# Reading a nanobody interface with a DUF1127 protein

A glycine, flanked by two leucines, offers its bare backbone from a loop of our target, a DUF1127 domain-containing protein from Roseobacteraceae. The helices around it mix nonpolar and acidic side chains. What should a nanobody bring to such a surface?

Target sequence: MSDATFRPARQGGTGLAGMFAGLRARIAARRIYVDTVRELSRLSNRELADLGLHRSAIEAAARDAAYGRV

Starting nanobody: QVQLQESGGGLVQSGGSLRLSCAASRNISSFIVMGWYRQAPGNQRELVASITGSGDTNYVDSVKGRFTISRDIAENTVYLQMNSLNPEDTAVYYCKGLIYPDGGLQLYWGKGTQVTVSS

The predicted pose of the binder on its target:
């Protein structure tokens, strides 16, 4: 630790707060993925086709929705 | 929360072309799937074309080779290019989006835009 204790709270802010933000984002994304797969998997093939999806595309679509594609 | 607005419908002669637009109030790559549907009077609403958040497309057989679904992520807009139109394509065209916000899967519809193909 440097002796410049008057530094901005950046030193303290890089640890715990940043870690919680990262964890929340990952938990939220994982929840979106899991719930999307679950809800789409309950649909019949006809219901999926009405949505414009094939059953084989459910996981890829859920992954894109949850984690994004830039 | 999410708004979808169609435009570009109208009257066109048989053999002609028309491009529909669907503007979204949210980043369109975050939709699980977006699609175009149509409903002629007395018929059930039917899927025409769909596009996923990753850009994968799907078409019903009756429009393959004639219609193209595409998107412009910067404009948050999904398009339907309709070529070689015939009177059987006459319908109200709807944009639809499936997305996962807080609380579960949500389905949003636009209000529709009329496409009329004259012989």
């Amino acid at each position: 630790m440097s002796d410049a204790t008057f530094r901005p709270a950046r030193q303290g802010g890089t640890g715990l707060a940043g870690m919680f933000a990262g964890l929340r984002a990952r938990i939220a994304a994982r929840r979106i993925y899991v719930d999307t797969v679950r809800e789409l998997s309950r649909l019949s093939n006809r219901e999926l086709a009405d949505l414009g999806l094939h059953r084989s595309a459910i996981e890829a679509a859920a992954r894109d929705a949850a984690y994004g594609r830039v | 929360q999410v708004q979808l607005q169609e435009s570009g419908g109208g009257l066109v002669q048989s053999g002609g072309s028309l491009r529909l637009s669907c503007a979204a109030s949210r980043n369109i790559s975050s939709f699980i799937v977006m699609g175009w549907y149509r409903q002629a009077p007395g018929n059930q609403r039917e899927l025409v074309a769909s596009i996923t958040g990753s850009g994968d497309t799907n078409y019903v057989d009756s429009v393959k080779g004639r219609f193209t679904i595409s998107r412009d992520i910067a404009e948050n807009t999904v398009y339907l290019q309709m070529n070689s139109l015939n009177p059987e394509d006459t319908a109200v065209y709807y944009c639809k989006g499936l997305i996962y916000p807080d609380g579960g899967l949500q389905l949003y519809w636009g209000k529709g835009t009329q496409v009329t193909v004259s012989s």

Every structure and every verdict on binding here is computed, not measured. Numbering runs sequentially along each chain, not by an antibody scheme.

At the start, binder Y37, S50 and K96 hydrogen-bond to the backbone of target D50, G52 and L51, respectively. Binder I32, Y100 and L105 lie against the target helix spanning I32 to L40. Each step changes the parent, the best design so far.

## Step 1: S54->T + N58->Y

In the binder's CDR2 loop, S54 hydrogen-bonds to target D64, and N58 grazes target G52 and H54. What happens when both grow?

Prediction: The design ranks worse, and the parent stays. No reliable pose emerges, so crowding is only a guess, and neither change can be singled out.

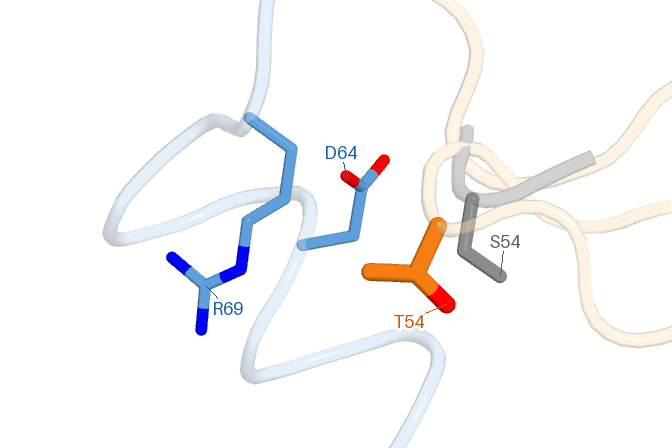
S54->T near target D64 and R69, with the old side chain gray, the new one orange and target residues blue. Each close-up shows one of several predicted models, with close polar atoms joined by dashes; the text follows the consensus of the predictions, so the two can differ.

## Step 2: F31->Y + S54->G

Binder F31, in CDR1, has no lasting target contact, while S54 bonds to target D64. What if the first gains a hydroxyl and the second loses its side chain?

Prediction: The modelled interface improves greatly, and both changes carry forward. Y31 brushes target A65, and G54 brushes target D64 and R69. The serine's bond is evidently dispensable. Glycine may let the loop settle more comfortably, though Y31 could also contribute.

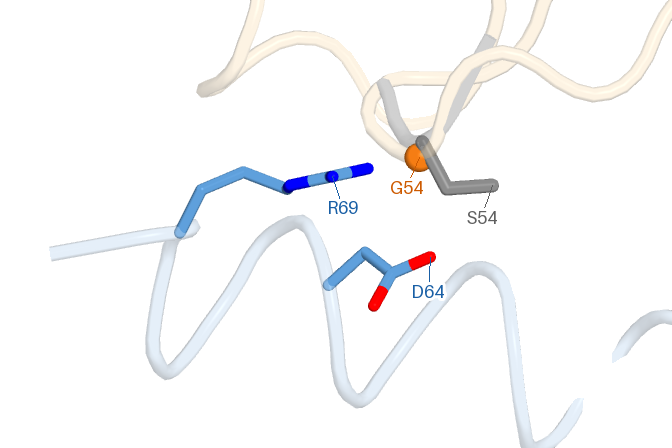
S54->G beside target D64 and R69.

## Step 3: S29->T + L105->V

CDR1's S29 lightly touches target D64, A65 and R69, while CDR3's L105 rests on target E39 and L40. How do two beta-branched replacements fare?

Prediction: They underperform badly in silico and are dropped. T29 grazes only D64, V105 keeps E39 but loses L40, and binder S50 stops packing against target G52. Valine may be too short to reach the target's leucine.

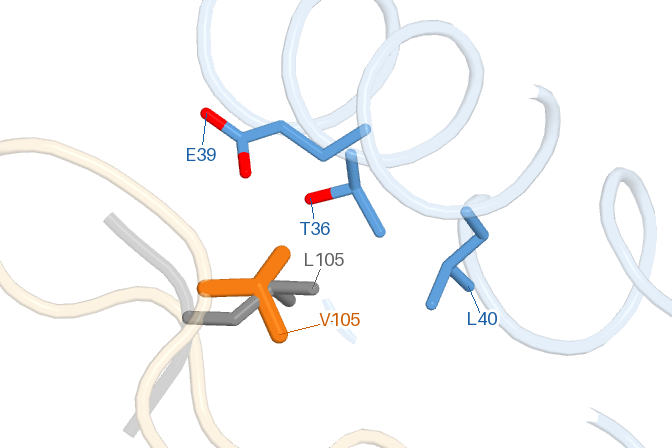
L105->V facing target T36, E39 and L40.

## Step 4: L98->I

L98, in CDR3, sits against target L51. Does it matter which isomer fills this spot?

Prediction: Isoleucine is predicted to diminish binding sharply, so leucine stays. There is no dependable pose to inspect. Since the two are similarly nonpolar, shape is the likely issue: isoleucine branches right beside the backbone.

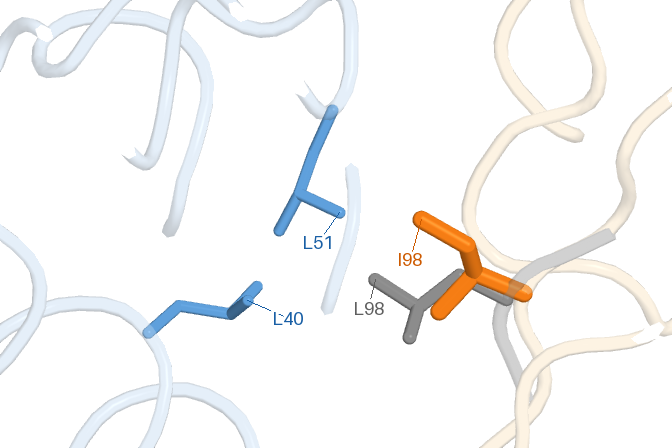
L98->I with target L40 and L51.

## Step 5: S50->G

CDR2's S50 nestles against target G52 and hydrogen-bonds to its backbone. What does glycine do here?

Prediction: The modelled interaction gets much weaker, and the parent stands. The binder cannot be placed with confidence. Target G52 has no side chain to grip, so a small hydroxyl reaching its backbone is plausibly an important anchor.

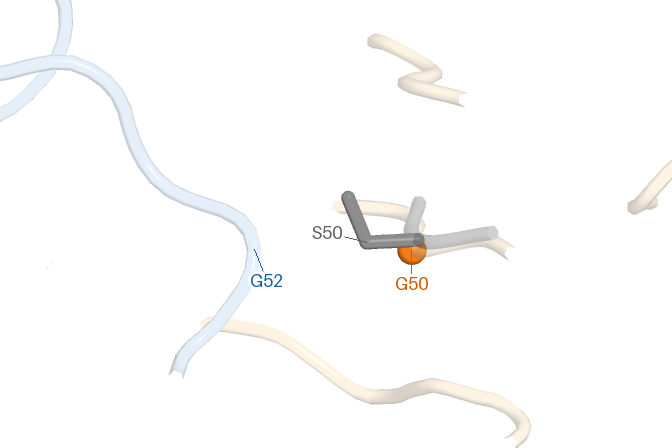
S50->G next to target G52.

## Step 6: L105->Y

Binder L105 covers target E39 and L40. How does an aromatic ring serve in its place?

Prediction: It ranks far worse and is discarded. No trustworthy pose results, but a long, rigid ring with a polar tip may not fit where leucine does.

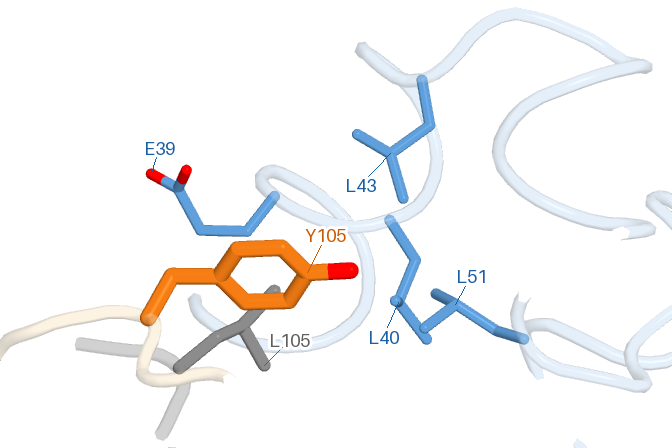
L105->Y among target E39, L40, L43 and L51.

## Step 7: Y31->H + L107->R

CDR1's Y31 skims target A65, and CDR3's L107 skims target L51. What comes of making both more polar?

Prediction: The modelled interface deteriorates, and neither change is kept. H31 and R107 make the same light contacts as before, so the contacts do not explain the loss.

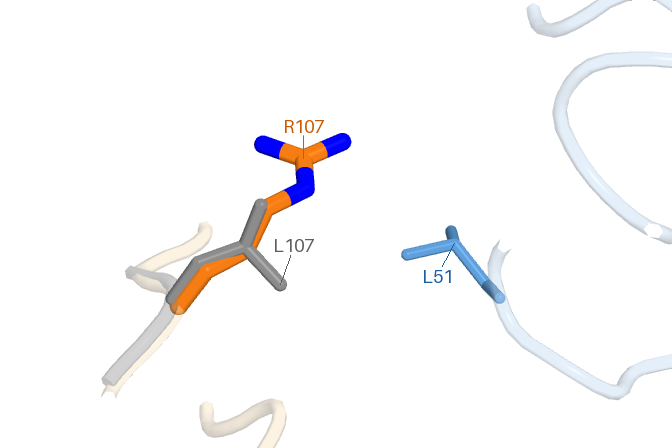
L107->R near target L51.

## Step 8: G54->N

Binder G54 only just reaches target D64 and R69. What if it offers them an amide?

Prediction: Predicted binding diminishes steeply, so glycine remains. N54 presses against D64, but framework residue L47 loses its packing on target G52. A side chain here may shift the binder's seating, which would fit the serine and threonine results too.

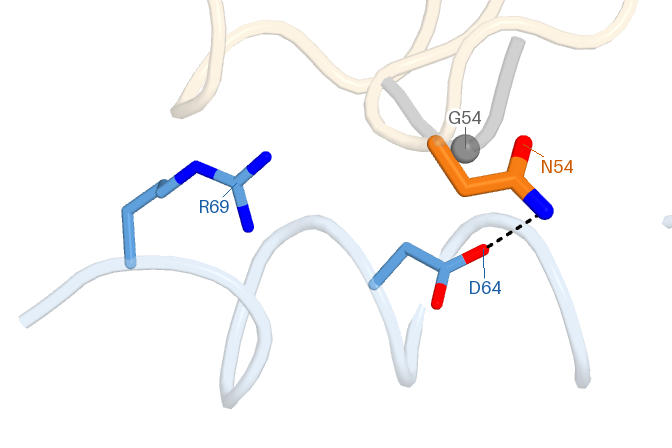
G54->N alongside target D64 and R69.

## Step 9: Y31->F + L98->A

Binder Y31 grazes target A65, and binder L98 leans on target L51. What follows from trimming both?

Prediction: The pair ranks far worse and is set aside. F31 still grazes A65, but A98 hardly reaches L51. Binder V33 picks up target L51 and Y100 picks up target E39, while Y100 loses its bond to target D35 and L105 leaves E39. Together with step 4, this suggests that L98 helps position CDR3, although the missing hydroxyl at 31 may share the blame.

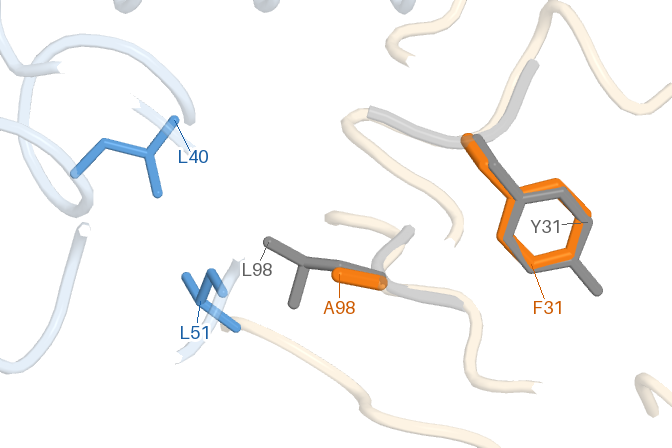
Y31->F + L98->A, with target L40 and L51.

## Step 10: G53->S

G53, in CDR2, makes glancing contact with target D64 and R69. What does a small polar side chain do there?

Prediction: Serine is predicted to boost binding and joins the parent. S53 hydrogen-bonds to the backbone of target A61 and A65 and packs against D64 and A65, while binder I32 gains target L40. The hydroxyl probably ties CDR2 to this helix. Notice how adjacent positions, 53 and 54, can have different needs.

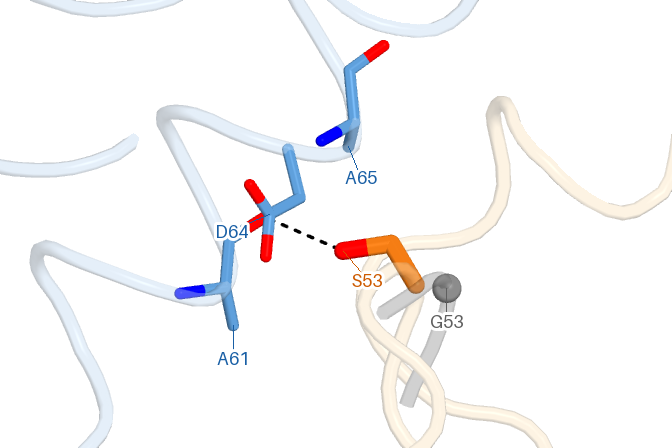
G53->S with target A61, D64 and A65.

## Step 11: N58->S + L105->V

Binder N58 brushes target H54, and L105 lies on target E39 and L40. How does the design respond when both shrink?

Prediction: The modelled interaction gets far weaker, leaving the parent in place. S58 meets target G52, but V105 again misses L40. Binder I32 also leaves L40, S50 loses its packing on G52, and S53 loses its bond to target A61. Binder D56 approaches the like-charged target D64. Valine, shared with step 3, is the main suspect, though neither step isolates it.

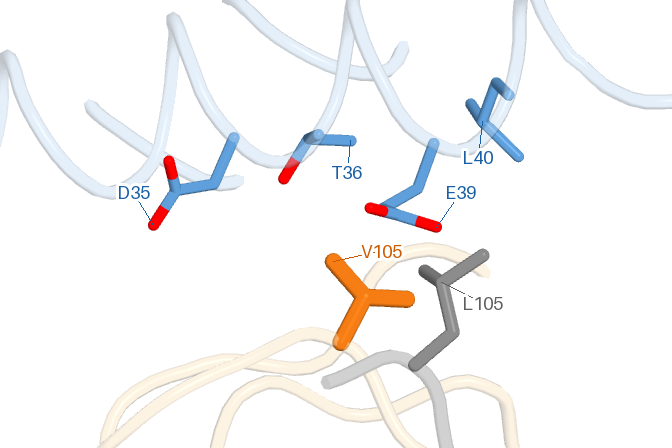
L105->V beside target D35, T36, E39 and L40.

## Step 12: Y100->W

In this parent, CDR3's Y100 rests against target D35 and T36. What does a larger ring bring?

Prediction: Tryptophan underperforms by a wide margin in silico, and tyrosine stays. W100 spreads over target I32, D35, T36 and E39, yet binder I32 loses target L40, and S53 loses its bond to target A65. The bulk may gain local contact at the expense of the other loops.

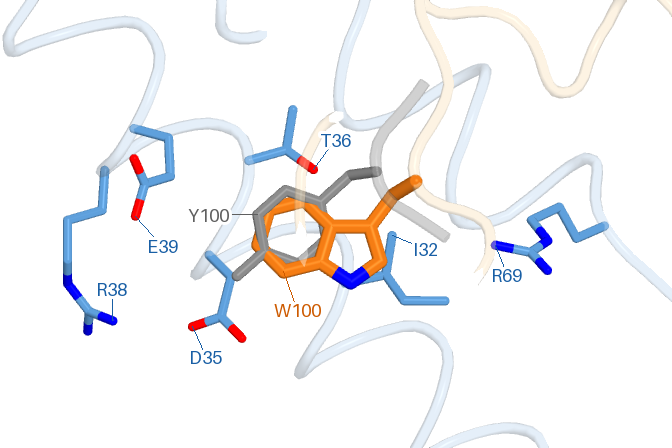
Y100->W with target residues including I32, D35, T36 and E39.

## Step 13: I99->F + P101->E

Binder I99 and P101 flank Y100, and neither touches the target consistently. Does changing them make a difference?

Prediction: The design ranks better and becomes the parent. F99 and E101 make no steady target contact either. Binder L105 gains target T36, while binder I32 loses target L40, and S53 gives up its bond to target A61 and its packing on D64. These contacts do not readily explain the gain; an altered CDR3 shape is one possibility.

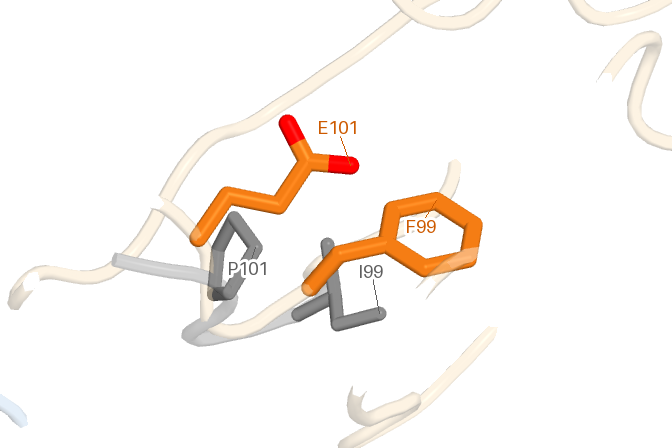
I99->F + P101->E, with no target residue near enough to draw.

## Step 14: S30->N + L107->T

CDR1's S30 now hydrogen-bonds to the backbone of target A65, and binder L107 grazes target L51. What happens when both are replaced?

Prediction: The ranking hardly moves, and the parent is retained. Neither new residue holds a target contact. Binder V33 trades target L53 for L51, L98 packs against L51, and N58 meets target G52. These gains may offset the losses, or the lost contacts may matter little.

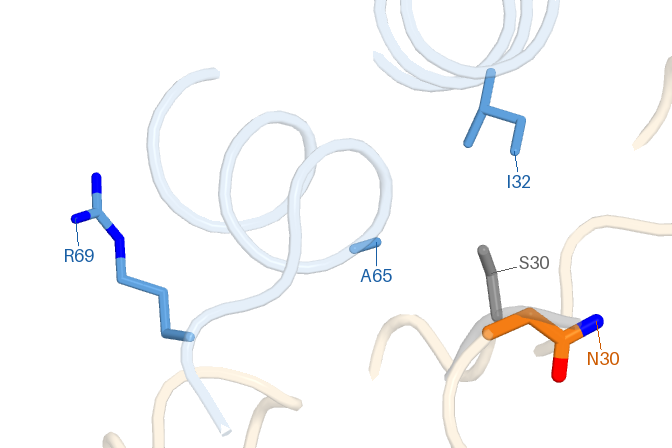
S30->N near target I32, A65 and R69.

## Step 15: D56->S + L107->T

CDR2's D56 has no regular partner on the target, while L107 skims target L51. What does removing a negative charge do alongside the threonine change?

Prediction: The design performs about the same in silico and is not adopted. S56 and T107 lack steady target contacts. Binder V33 again moves from target L53 to L51, and N58 meets target G52 as S50 loses its bond there. Both changed positions seem peripheral.

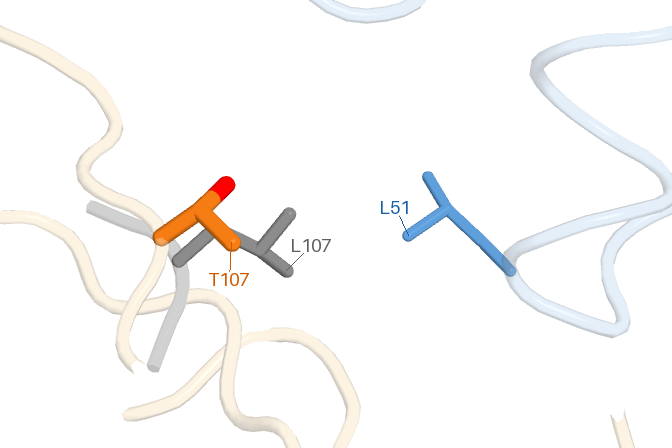
L107->T beside target L51.

## Step 16: L98->V + L105->Y

Binder L98 now lightly touches target L40 and L51, while L105 covers target T36, E39 and L40. What if one shrinks as the other grows?

Prediction: The modelled interface deteriorates severely, and both leucines stay. The pose is too uncertain to read. Either change could be responsible, since every earlier replacement of these leucines also accompanies a large loss.

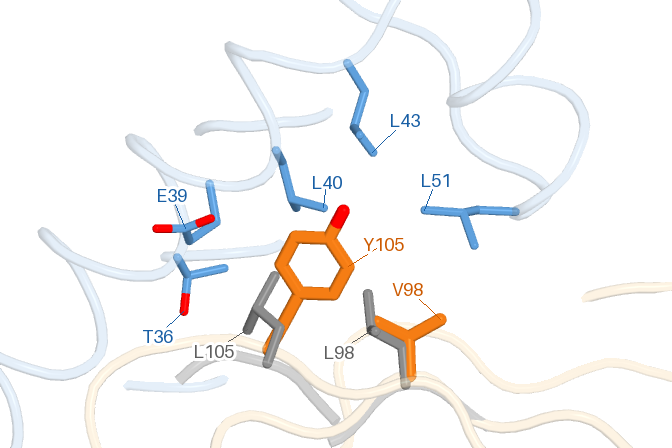
L98->V + L105->Y among target T36, E39, L40, L43 and L51.

## Step 17: S30->N + L107->D

Binder S30 bonds to the backbone of target A65, and L107 brushes target L51. How do an amide and an acid fare in their places?

Prediction: Expected binding is essentially unchanged, so the parent holds. Neither N30 nor D107 keeps a target contact. Binder L98 packs against target L51, V33 leaves target L53, S50 loses its bond to target G52, and binder R71 nears the like-charged target R69. The contacts at 30 and 107 again appear expendable.

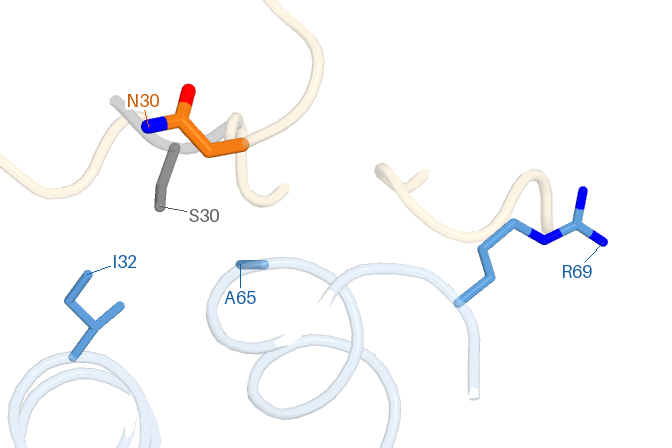
S30->N with target I32, A65 and R69.

## What does this target want from a binder?

The best design comes from step 13. It carries F31->Y + G53->S + S54->G + I99->F + P101->E, ranks far better than the start, and has a confidently predicted interface.

Final sequence: QVQLQESGGGLVQSGGSLRLSCAASRNISSYIVMGWYRQAPGNQRELVASITSGGDTNYVDSVKGRFTISRDIAENTVYLQMNSLNPEDTAVYYCKGLFYEDGGLQLYWGKGTQVTVSS

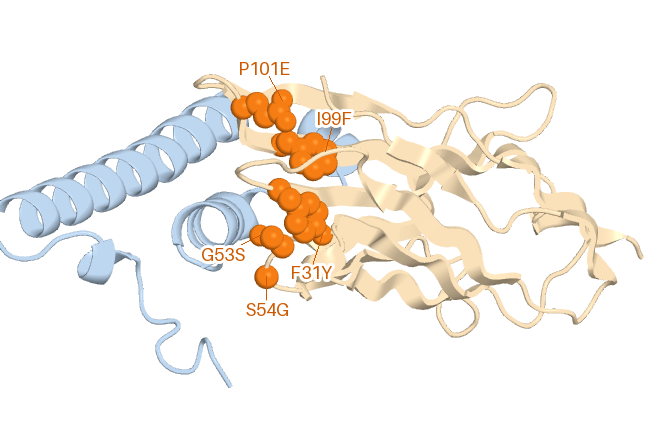
The final complex, with the target pale blue, the binder pale orange and side chains that differ from the start as orange spheres.

The predictions favor a binder that holds two neighboring surfaces. Around target G52, they favor hydroxyls that reach the backbone: binder Y37 at target D50 and binder S50 at G52, with nonpolar V33 against target L53. Serine 50 is worth keeping, even though its hydrogen bond sometimes lapses without penalty.

Along the helix, they favor tyrosine at binder 100 against target I32 and D35, binder I32 against target T36, and leucine at binder 105 across target T36, E39 and L40. Leucine is also preferred at binder 98, near target L51. In CDR2, serine suits 53 and glycine suits 54. Binder F99 and E101 help as a pair, apparently indirectly, while positions 30, 56 and 107 tolerate some polar replacements.

The predictions disfavor reshaping either of the leucines at 98 and 105, enlarging Y100 to tryptophan, stripping S50 or adding bulk at 54. At these positions, a side chain's fit appears to count for more than how much of the target it touches.